# Tuning a minibinder against Vibrio DNA polymerase III subunit psi

The target is the psi subunit of DNA polymerase III from Vibrio, or possibly one domain of it. Psi is an accessory part of the bacterial clamp loader.

Target sequence: MSNQELTYLDEMGIQAYQLSHPDRLHGYSFEGITLPTECKLLLVSPQLPSGATAKLFENILKTVNLTLNDARHLEPEQLPQLNNHSLDWVWFADCAIQEGLSDKVLHSASLANIDGNQAEKRALWQQIQALK

Starting binder, 67 residues: GESEKERFERLFNGLSKRDREYLKDALKFFKNGIITESEMLNAIRKKLGPLKSEEDAKKFKKYLEAQ

Structure prediction before any mutation:
């Protein structure tokens, strides 16, 4: 998935996963959320990365040899609906850690608070170095 | 005598595999804007004690970039 698709997702995409089931208008879907097989990293945060925060997200992914196509975003409230998955990383930004999603867990402030804050970037660097 | 490049190669190859990978990853973090040049140079000086000066650490960073 390209940078253009992530930009599109800023406006409609990842949140559309959350709301795009046809059955939503007529009742509950029991299928839940299934991540694409290429998804190696799940970002869990209250807000979808956009603009400068999407660029920061992309740059951080590059440090672990991932591209935006290898990542998806969910809000914390959506995790109970998440189906079986095979994640290399889960990143909780501006929300509490939830266990059981991956052995490699990153925890930080929001991407907006990390952007322009060198201490927050350094803390994230230390977590990534410890888990590689 | 030993050229600067030969000295840097010897120092780098004398590190453990873990420390070599640490420095390569630090460079990647610097290139992607996650850490500053100062933080990158400090990482070099910490792992390569003989490179104490900022100028020597900068030269070594250029050597790493060329690898």
């Amino acid at each position: 998935m390209s940078n253009q698709e992530l930009t599109y997702l800023d406006e409609m995409g990842i949140q559309a996963y959350q709301l795009s089931h046809p059955d939503r208008l007529h009742g509950y879907s029991f299928e839940g959320i299934t991540l694409p097989t290429e998804c190696k990293l799940l970002l869990v945060s209250p807000q979808l990365p956009s603009g400068a925060t999407a660029k920061l997200f992309e740059n951080i992914l590059k440090t672990v040899n991932l591209t935006l196509n290898d990542a998806r975003h969910l809000e914390p409230e959506q995790l109970p609906q998440l189906n079986n998955h095979s994640l290399d990383w889960v990143w909780f930004a501006d929300c509490a850690i939830q266990e059981g999603l991956s052995d490699k867990v990153l925890h930080s402030a929001s991407l907006a608070n990390i952007d322009g804050n060198q201490a927050e970037k350094r803390a994230l660097w230390q977590q990534i170095q410890a888990l590689k | 005598g030993e050229s600067e490049k030969e000295r840097f190669e010897r120092l780098f190859n004398g590190l453990s595999k873990r420390d070599r990978e640490y420095l390569k990853d630090a460079l990647k973090f610097f290139k992607n804007g996650i850490i500053t040049e100062s933080e990158m140079l400090n990482a070099i000086r910490k792992k390569l004690g003989p490179l104490k000066s900022e100028e020597d650490a900068k030269k070594f960073k250029k050597y790493l970039e060329a690898q």

The site is mostly helical and spans two stretches of the target, L56 to N65 and Q118 to K132. The binder faces it with helix 2, helix 3 and the loop between them. Every structure and outcome here comes from a prediction model, so treat them as plausible estimates rather than measurements.

Each trial mutates the running best, initially the starting binder, and is compared with it. Mutations always refer to the binder.

## Trial 1: F29L + E39S

F29, on helix 2, rests against target T63, W125 and I128. E39, on helix 3, hydrogen-bonds to target Q118 and forms a salt bridge with R122.

The pair ranks far worse, and the model cannot place the binder reliably. Losing an aromatic ring and a charge pair together could explain that, though their shares are unknown.

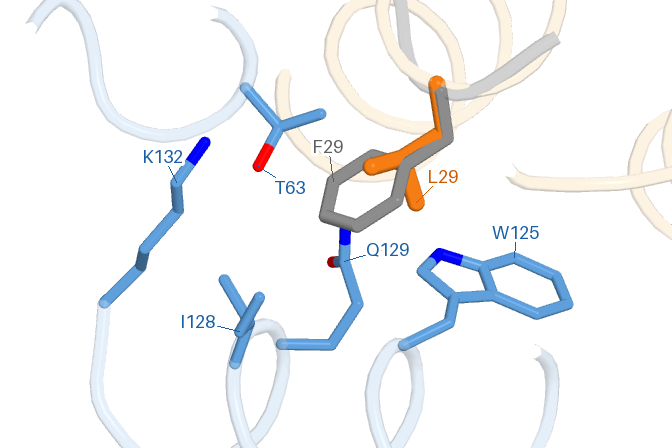
F29L, overlaid on the earlier pose near target T63, W125 and I128, with the old side chain gray, the new one orange and target residues blue. In every panel, a dashed line is a polar contact in that particular model; the text goes by what most predictions agree on, which may be fewer bonds.

## Trial 2: K28M + E39Y

K28, on helix 2, touches target T63 and hydrogen-bonds to N65 and the backbone of K62. E39 is the partner of target R122.

These mutations are predicted to impair binding severely, leaving no trustworthy pose. Methionine cannot donate lysine's hydrogen bonds and tyrosine lacks glutamate's charge, so either could be responsible.

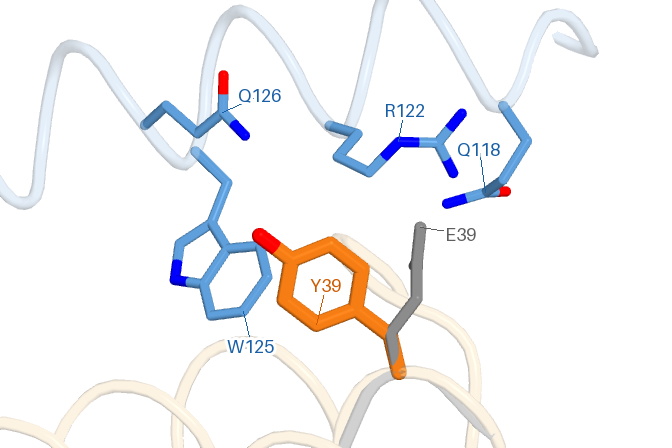
E39Y, overlaid on the earlier pose near target Q118, R122 and W125.

## Trial 3: A26S + N32Y

Both sit on helix 2. A26 only grazes target W125 and Q129, while N32 lies against target N59 and K62.

The modelled interface improves, and this becomes the running best. S26 packs against target W125 and hydrogen-bonds to both it and Q129, while Y32 keeps asparagine's partners. Nearby, binder Y22 gains a backbone hydrogen bond with target Q129, F29 reaches Q129, and A43 meets W125. A small hydroxyl seems well suited to the polar groups around position 26, but the tyrosine's larger surface may also contribute.

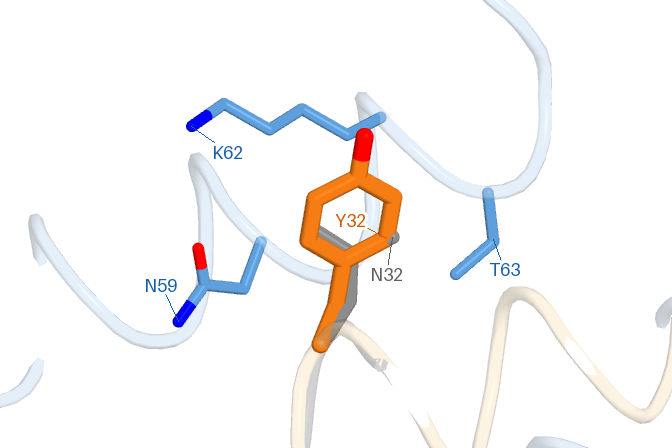
N32Y beside target N59, K62 and T63.

## Trial 4: Y32H + I35V

Y32 covers target N59 and K62, and I35, in the loop, leans on target W125.

Binding is predicted to diminish sharply, and no dependable pose emerges. Both replacements are smaller, so they may leave gaps against the two stretches of the site.

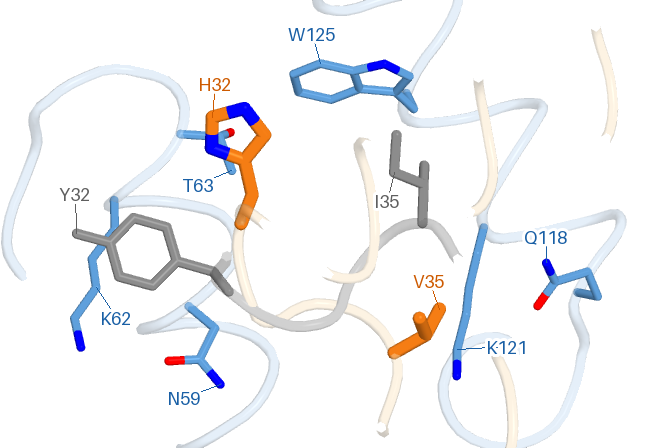
Y32H + I35V near target N59, K62 and W125.

## Trial 5: D25Y + Y32N

D25, on helix 2, forms a salt bridge with target K132. Y32, which contacts target N59 and K62, goes back to asparagine.

The variant ranks far worse, with its placement uncertain. Since the starting binder docks with N32, I suspect the lost charge pair more, though the reversion may add to the cost.

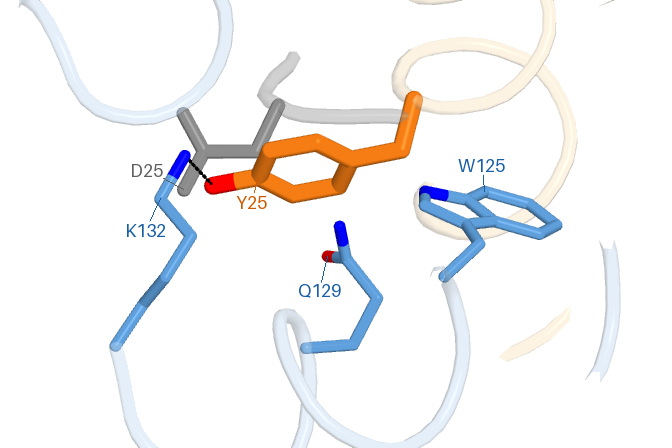
D25Y near target W125, Q129 and K132.

## Trial 6: Y22F + E39K

Y22, on helix 2, packs against target Q129 and shares a backbone hydrogen bond with it. E39 bridges target Q118 and R122.

This is predicted to be very harmful, and the model finds no convincing pose. Lysine would put a positive charge beside target R122, so repulsion is a likely cause. The cost of removing the Y22 hydroxyl is not isolated.

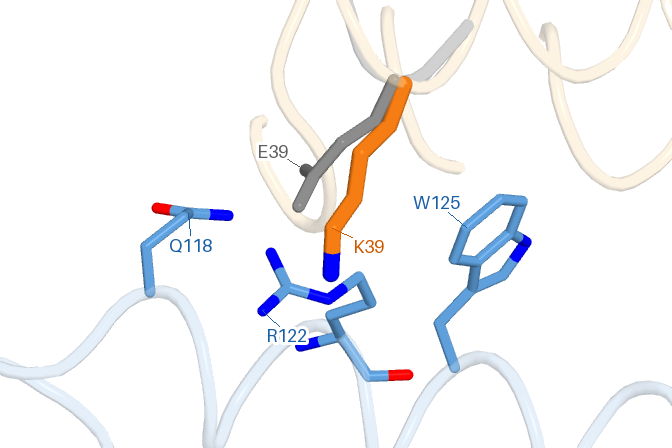
E39K, overlaid on the earlier pose near target Q118, R122 and W125.

## Trial 7: I34T + A43P

Loop residue I34 packs against target I60 and makes a backbone hydrogen bond with Q118. A43, on helix 3, touches target W125.

The modelled interface deteriorates so much that no reliable pose remains. Threonine brings a polar group to a greasy contact, and proline probably distorts helix 3.

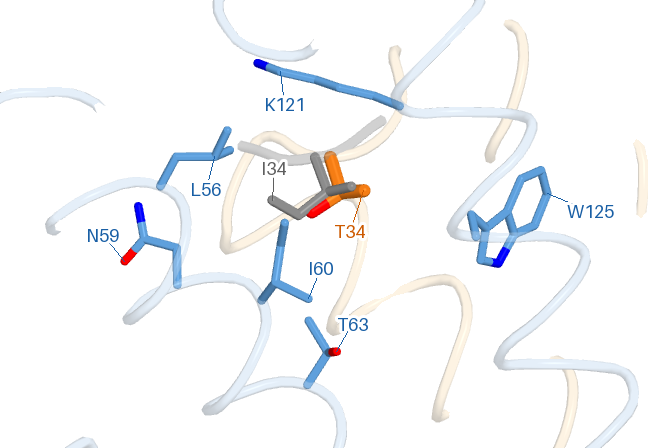
I34T among target L56, N59, I60 and K121.

## Trial 8: F29S + Y32L

F29 spans target T63, W125, I128 and Q129, and Y32 sits on target N59 and K62.

The pair ranks worse. L32 keeps the same partners, but S29 reaches only target W125, to which it hydrogen-bonds. Binder S26 loses W125 and Y22 loses its backbone bond with Q129, while K28 and G33 gain hydrogen bonds with target K62 and K121. The new polar contacts apparently cannot make up for the losses, which include both aromatic rings.

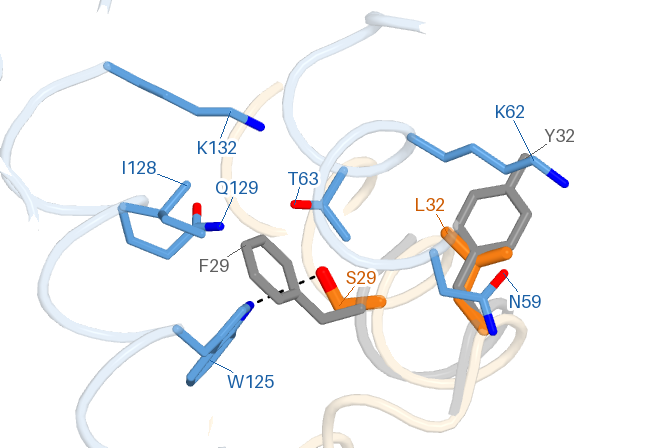
F29S + Y32L near target N59, K62, T63, W125 and I128.

## Trial 9: S26T + Y32F

S26 hydrogen-bonds to target W125 and Q129, and Y32 lies over target N59 and K62.

These conservative changes are predicted to impair binding. F32 retains its neighbours, and T26 still bonds to Q129 and touches W125, but the hydrogen bond to W125 is gone. Binder E39 and A43 also stop packing against target R122 and W125, respectively. Threonine's extra methyl may crowd the spot, although the missing tyrosine hydroxyl could matter too.

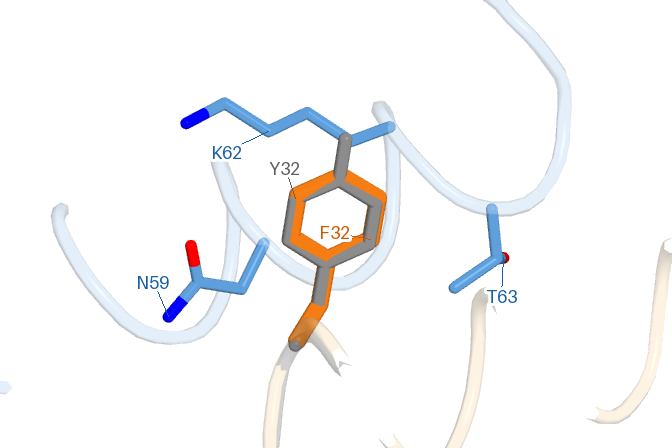
Y32F beside target N59, K62 and T63.

## Trial 10: S26Y + Y32W

S26 tucks against target W125 and Q129, while Y32 rests on target N59 and K62.

A large drop in binding is predicted, without a credible pose. A tyrosine ring probably cannot fit in serine's space, which makes tryptophan at 32 hard to judge.

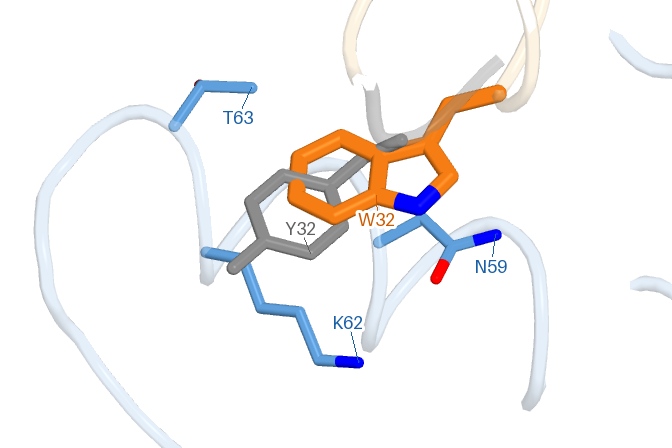
Y32W near target N59, K62 and T63.

## Trial 11: Y32H + A43V

Y32 contacts target N59 and K62, and A43 presents its methyl group to target W125.

The modelled interface deteriorates badly. Both new residues keep those partners, yet binder S26 loses target W125 and E39 no longer packs against R122. The bulkier valine may push the binder away from W125. However, histidine at 32 also features in trial 4, so it remains a suspect.

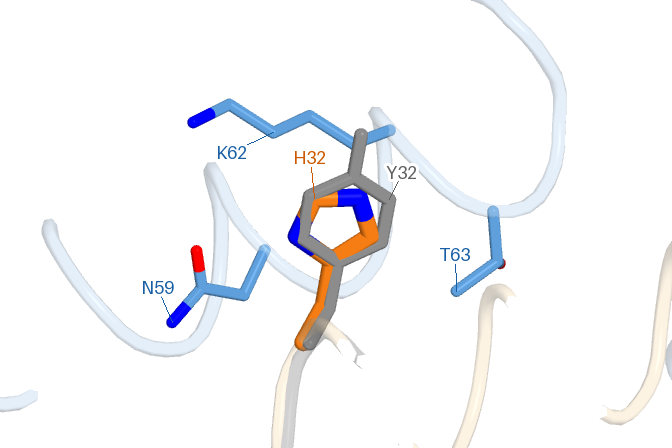
Y32H next to target N59, K62 and T63.

## Trial 12: Y22V + I34L

Y22 lies along target Q129. I34 touches target I60 and has a backbone bond with Q118.

This combination ranks far worse. L34 preserves those contacts, but V22 hardly reaches Q129. Binder K28 and Y32 pick up target T63, while S26 loses W125 and E39 loses its packing against R122. The binder may be tilting away from the W125 helix, through either the shorter side chain at 22 or the altered shape at 34.

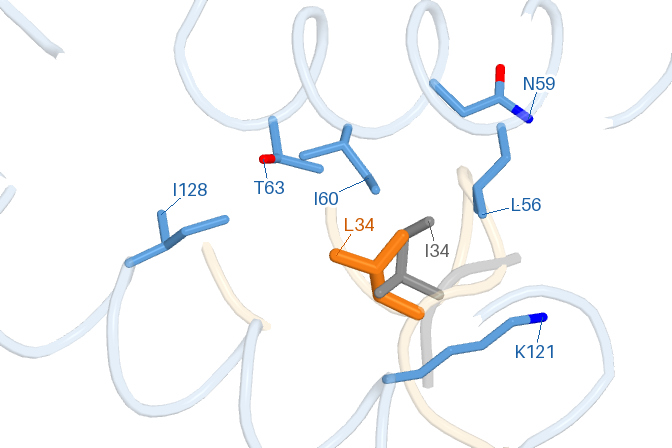
I34L among target L56, N59, I60 and K121.

## Trial 13: K24I + E39D

K24, on helix 2, has no lasting contact with the target. E39 hydrogen-bonds to target Q118 and pairs with R122.

The mutations are predicted to boost binding, and the variant becomes the running best. D39 keeps both interactions and now also packs against target W125, while I24 stays off the interface. The shorter acid plausibly allows a closer fit with the same charge, though an indirect effect of I24 cannot be excluded.

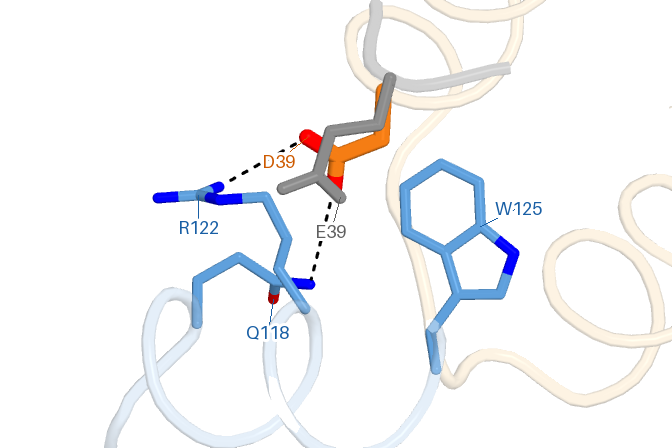
E39D beside target Q118, R122 and W125.

## Trial 14: G14A + D56E

Neither binder G14, on helix 1, nor binder D56, on helix 4, touches the target consistently.

The pair is predicted to be harmless but ranks about the same, so it is not carried forward. The new residues also make no steady contact, which probably explains the indifference.

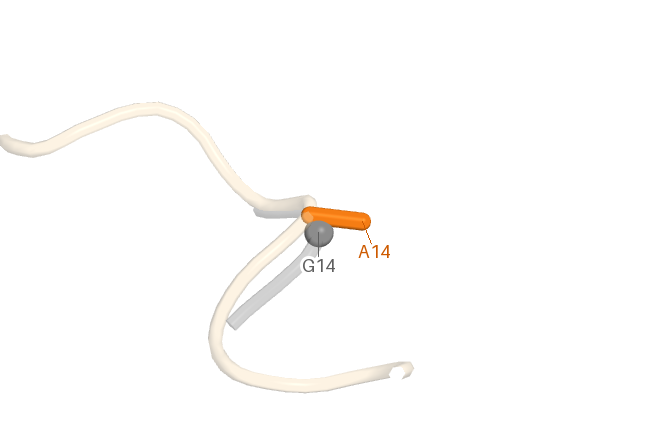
G14A, with no target residue near enough to draw.

## Trial 15: I35M + A43L

I35 and A43 both pack against target W125.

Binding is predicted to diminish greatly. M35 still touches W125, but L43 makes no steady contact. Binder S26 loses W125, while I34 gains it and loses target N59. As with valine in trial 11, extra bulk at 43 may disturb the fit around the tryptophan, although the flexible methionine could share the blame.

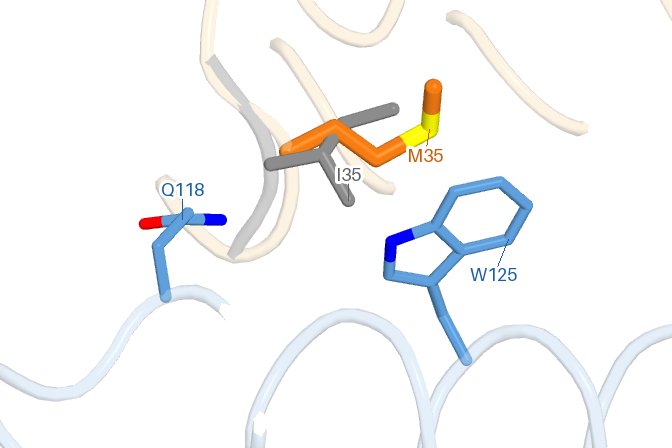
I35M near target Q118 and W125.

## Trial 16: D25L + T36V

D25 pairs with target K132, and T36, in the loop, rests against target Q118.

The result ranks far worse and cannot be docked with confidence. As in trial 5, the salt bridge with K132 is no longer possible. Valine also removes a hydroxyl beside a polar target residue.

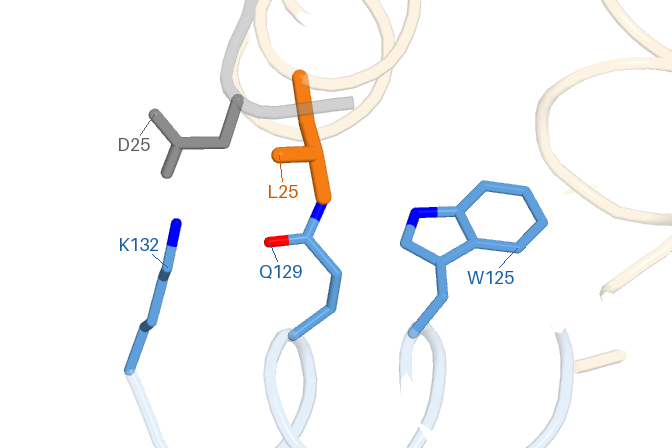
D25L, overlaid on the earlier pose near target W125, Q129 and K132.

## Trial 17: I35L + D39Y

I35 leans on target W125, and D39 engages target Q118, R122 and W125.

These changes are predicted to be very harmful, and the pose is again unresolved. Every variant lacking an acid at 39 fares this way, which points to the pairing with R122, though leucine may also fit poorly at 35.

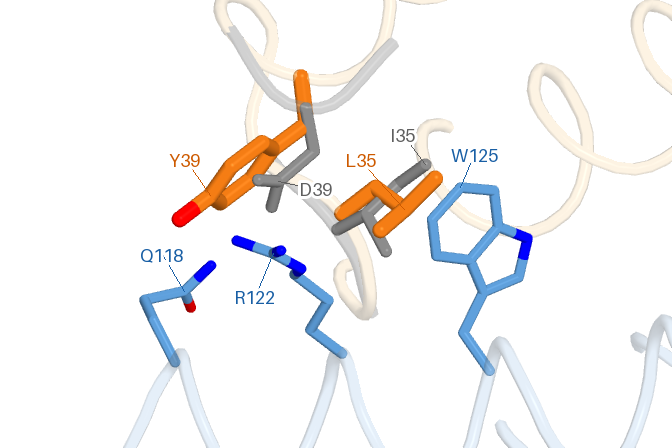
I35L + D39Y near target Q118, R122 and W125.

## Trial 18: S26W + I34V

S26 hydrogen-bonds to target W125 and Q129. I34 packs against target N59 and I60, with a backbone bond to Q118.

The modelled interface deteriorates drastically, leaving no clear placement. Tryptophan is probably too large for position 26, like tyrosine before it, and valine may underfill the space at 34.

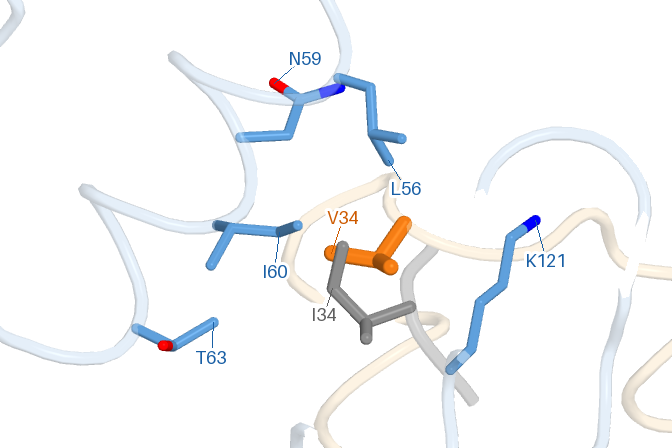
I34V among target L56, N59, I60 and K121.

## The final design and what this target wants

The overall best comes from trial 13 and carries K24I + A26S + N32Y + E39D. It ranks far better than the start, and its interface is predicted with confidence.

Final sequence: GESEKERFERLFNGLSKRDREYLIDSLKFFKYGIITESDMLNAIRKKLGPLKSEEDAKKFKKYLEAQ

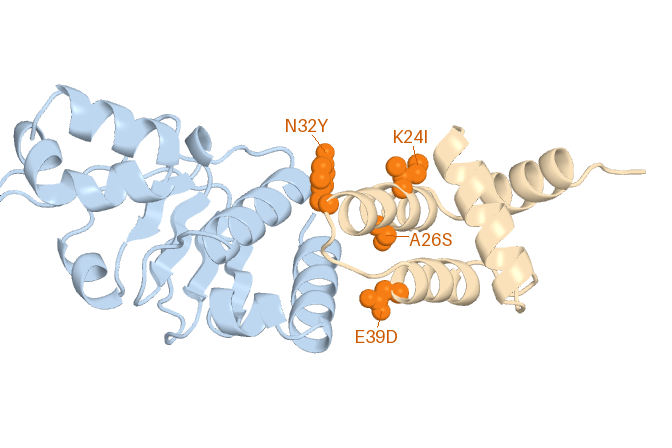
The final complex, with the target pale blue, the binder pale orange and the side chains that differ from the start as orange spheres.

Since mutations come in pairs, the preferences at single positions are inferences. The predictions favor a close fit around target W125, built from an aromatic F29, an aliphatic I35, and small residues at 26 and 43. Serine suits 26, where it hydrogen-bonds to target W125 and Q129, and alanine suits 43.

They also favor acids on either side of that centre: binder D25 for target K132, and position 39, preferably aspartate, for target R122 and Q118. Around the rim, binder Y22 engages target Q126 and Q129, Y32 covers N59 and K62, I34 packs against N59 and I60, K28 bonds to N65, and T36 meets Q118.

In these models, the things to avoid are removing either acid, enlarging 26 or 43, and trimming the aromatic residues. Even conservative swaps at I34 and I35 appear only in variants predicted to bind far more weakly.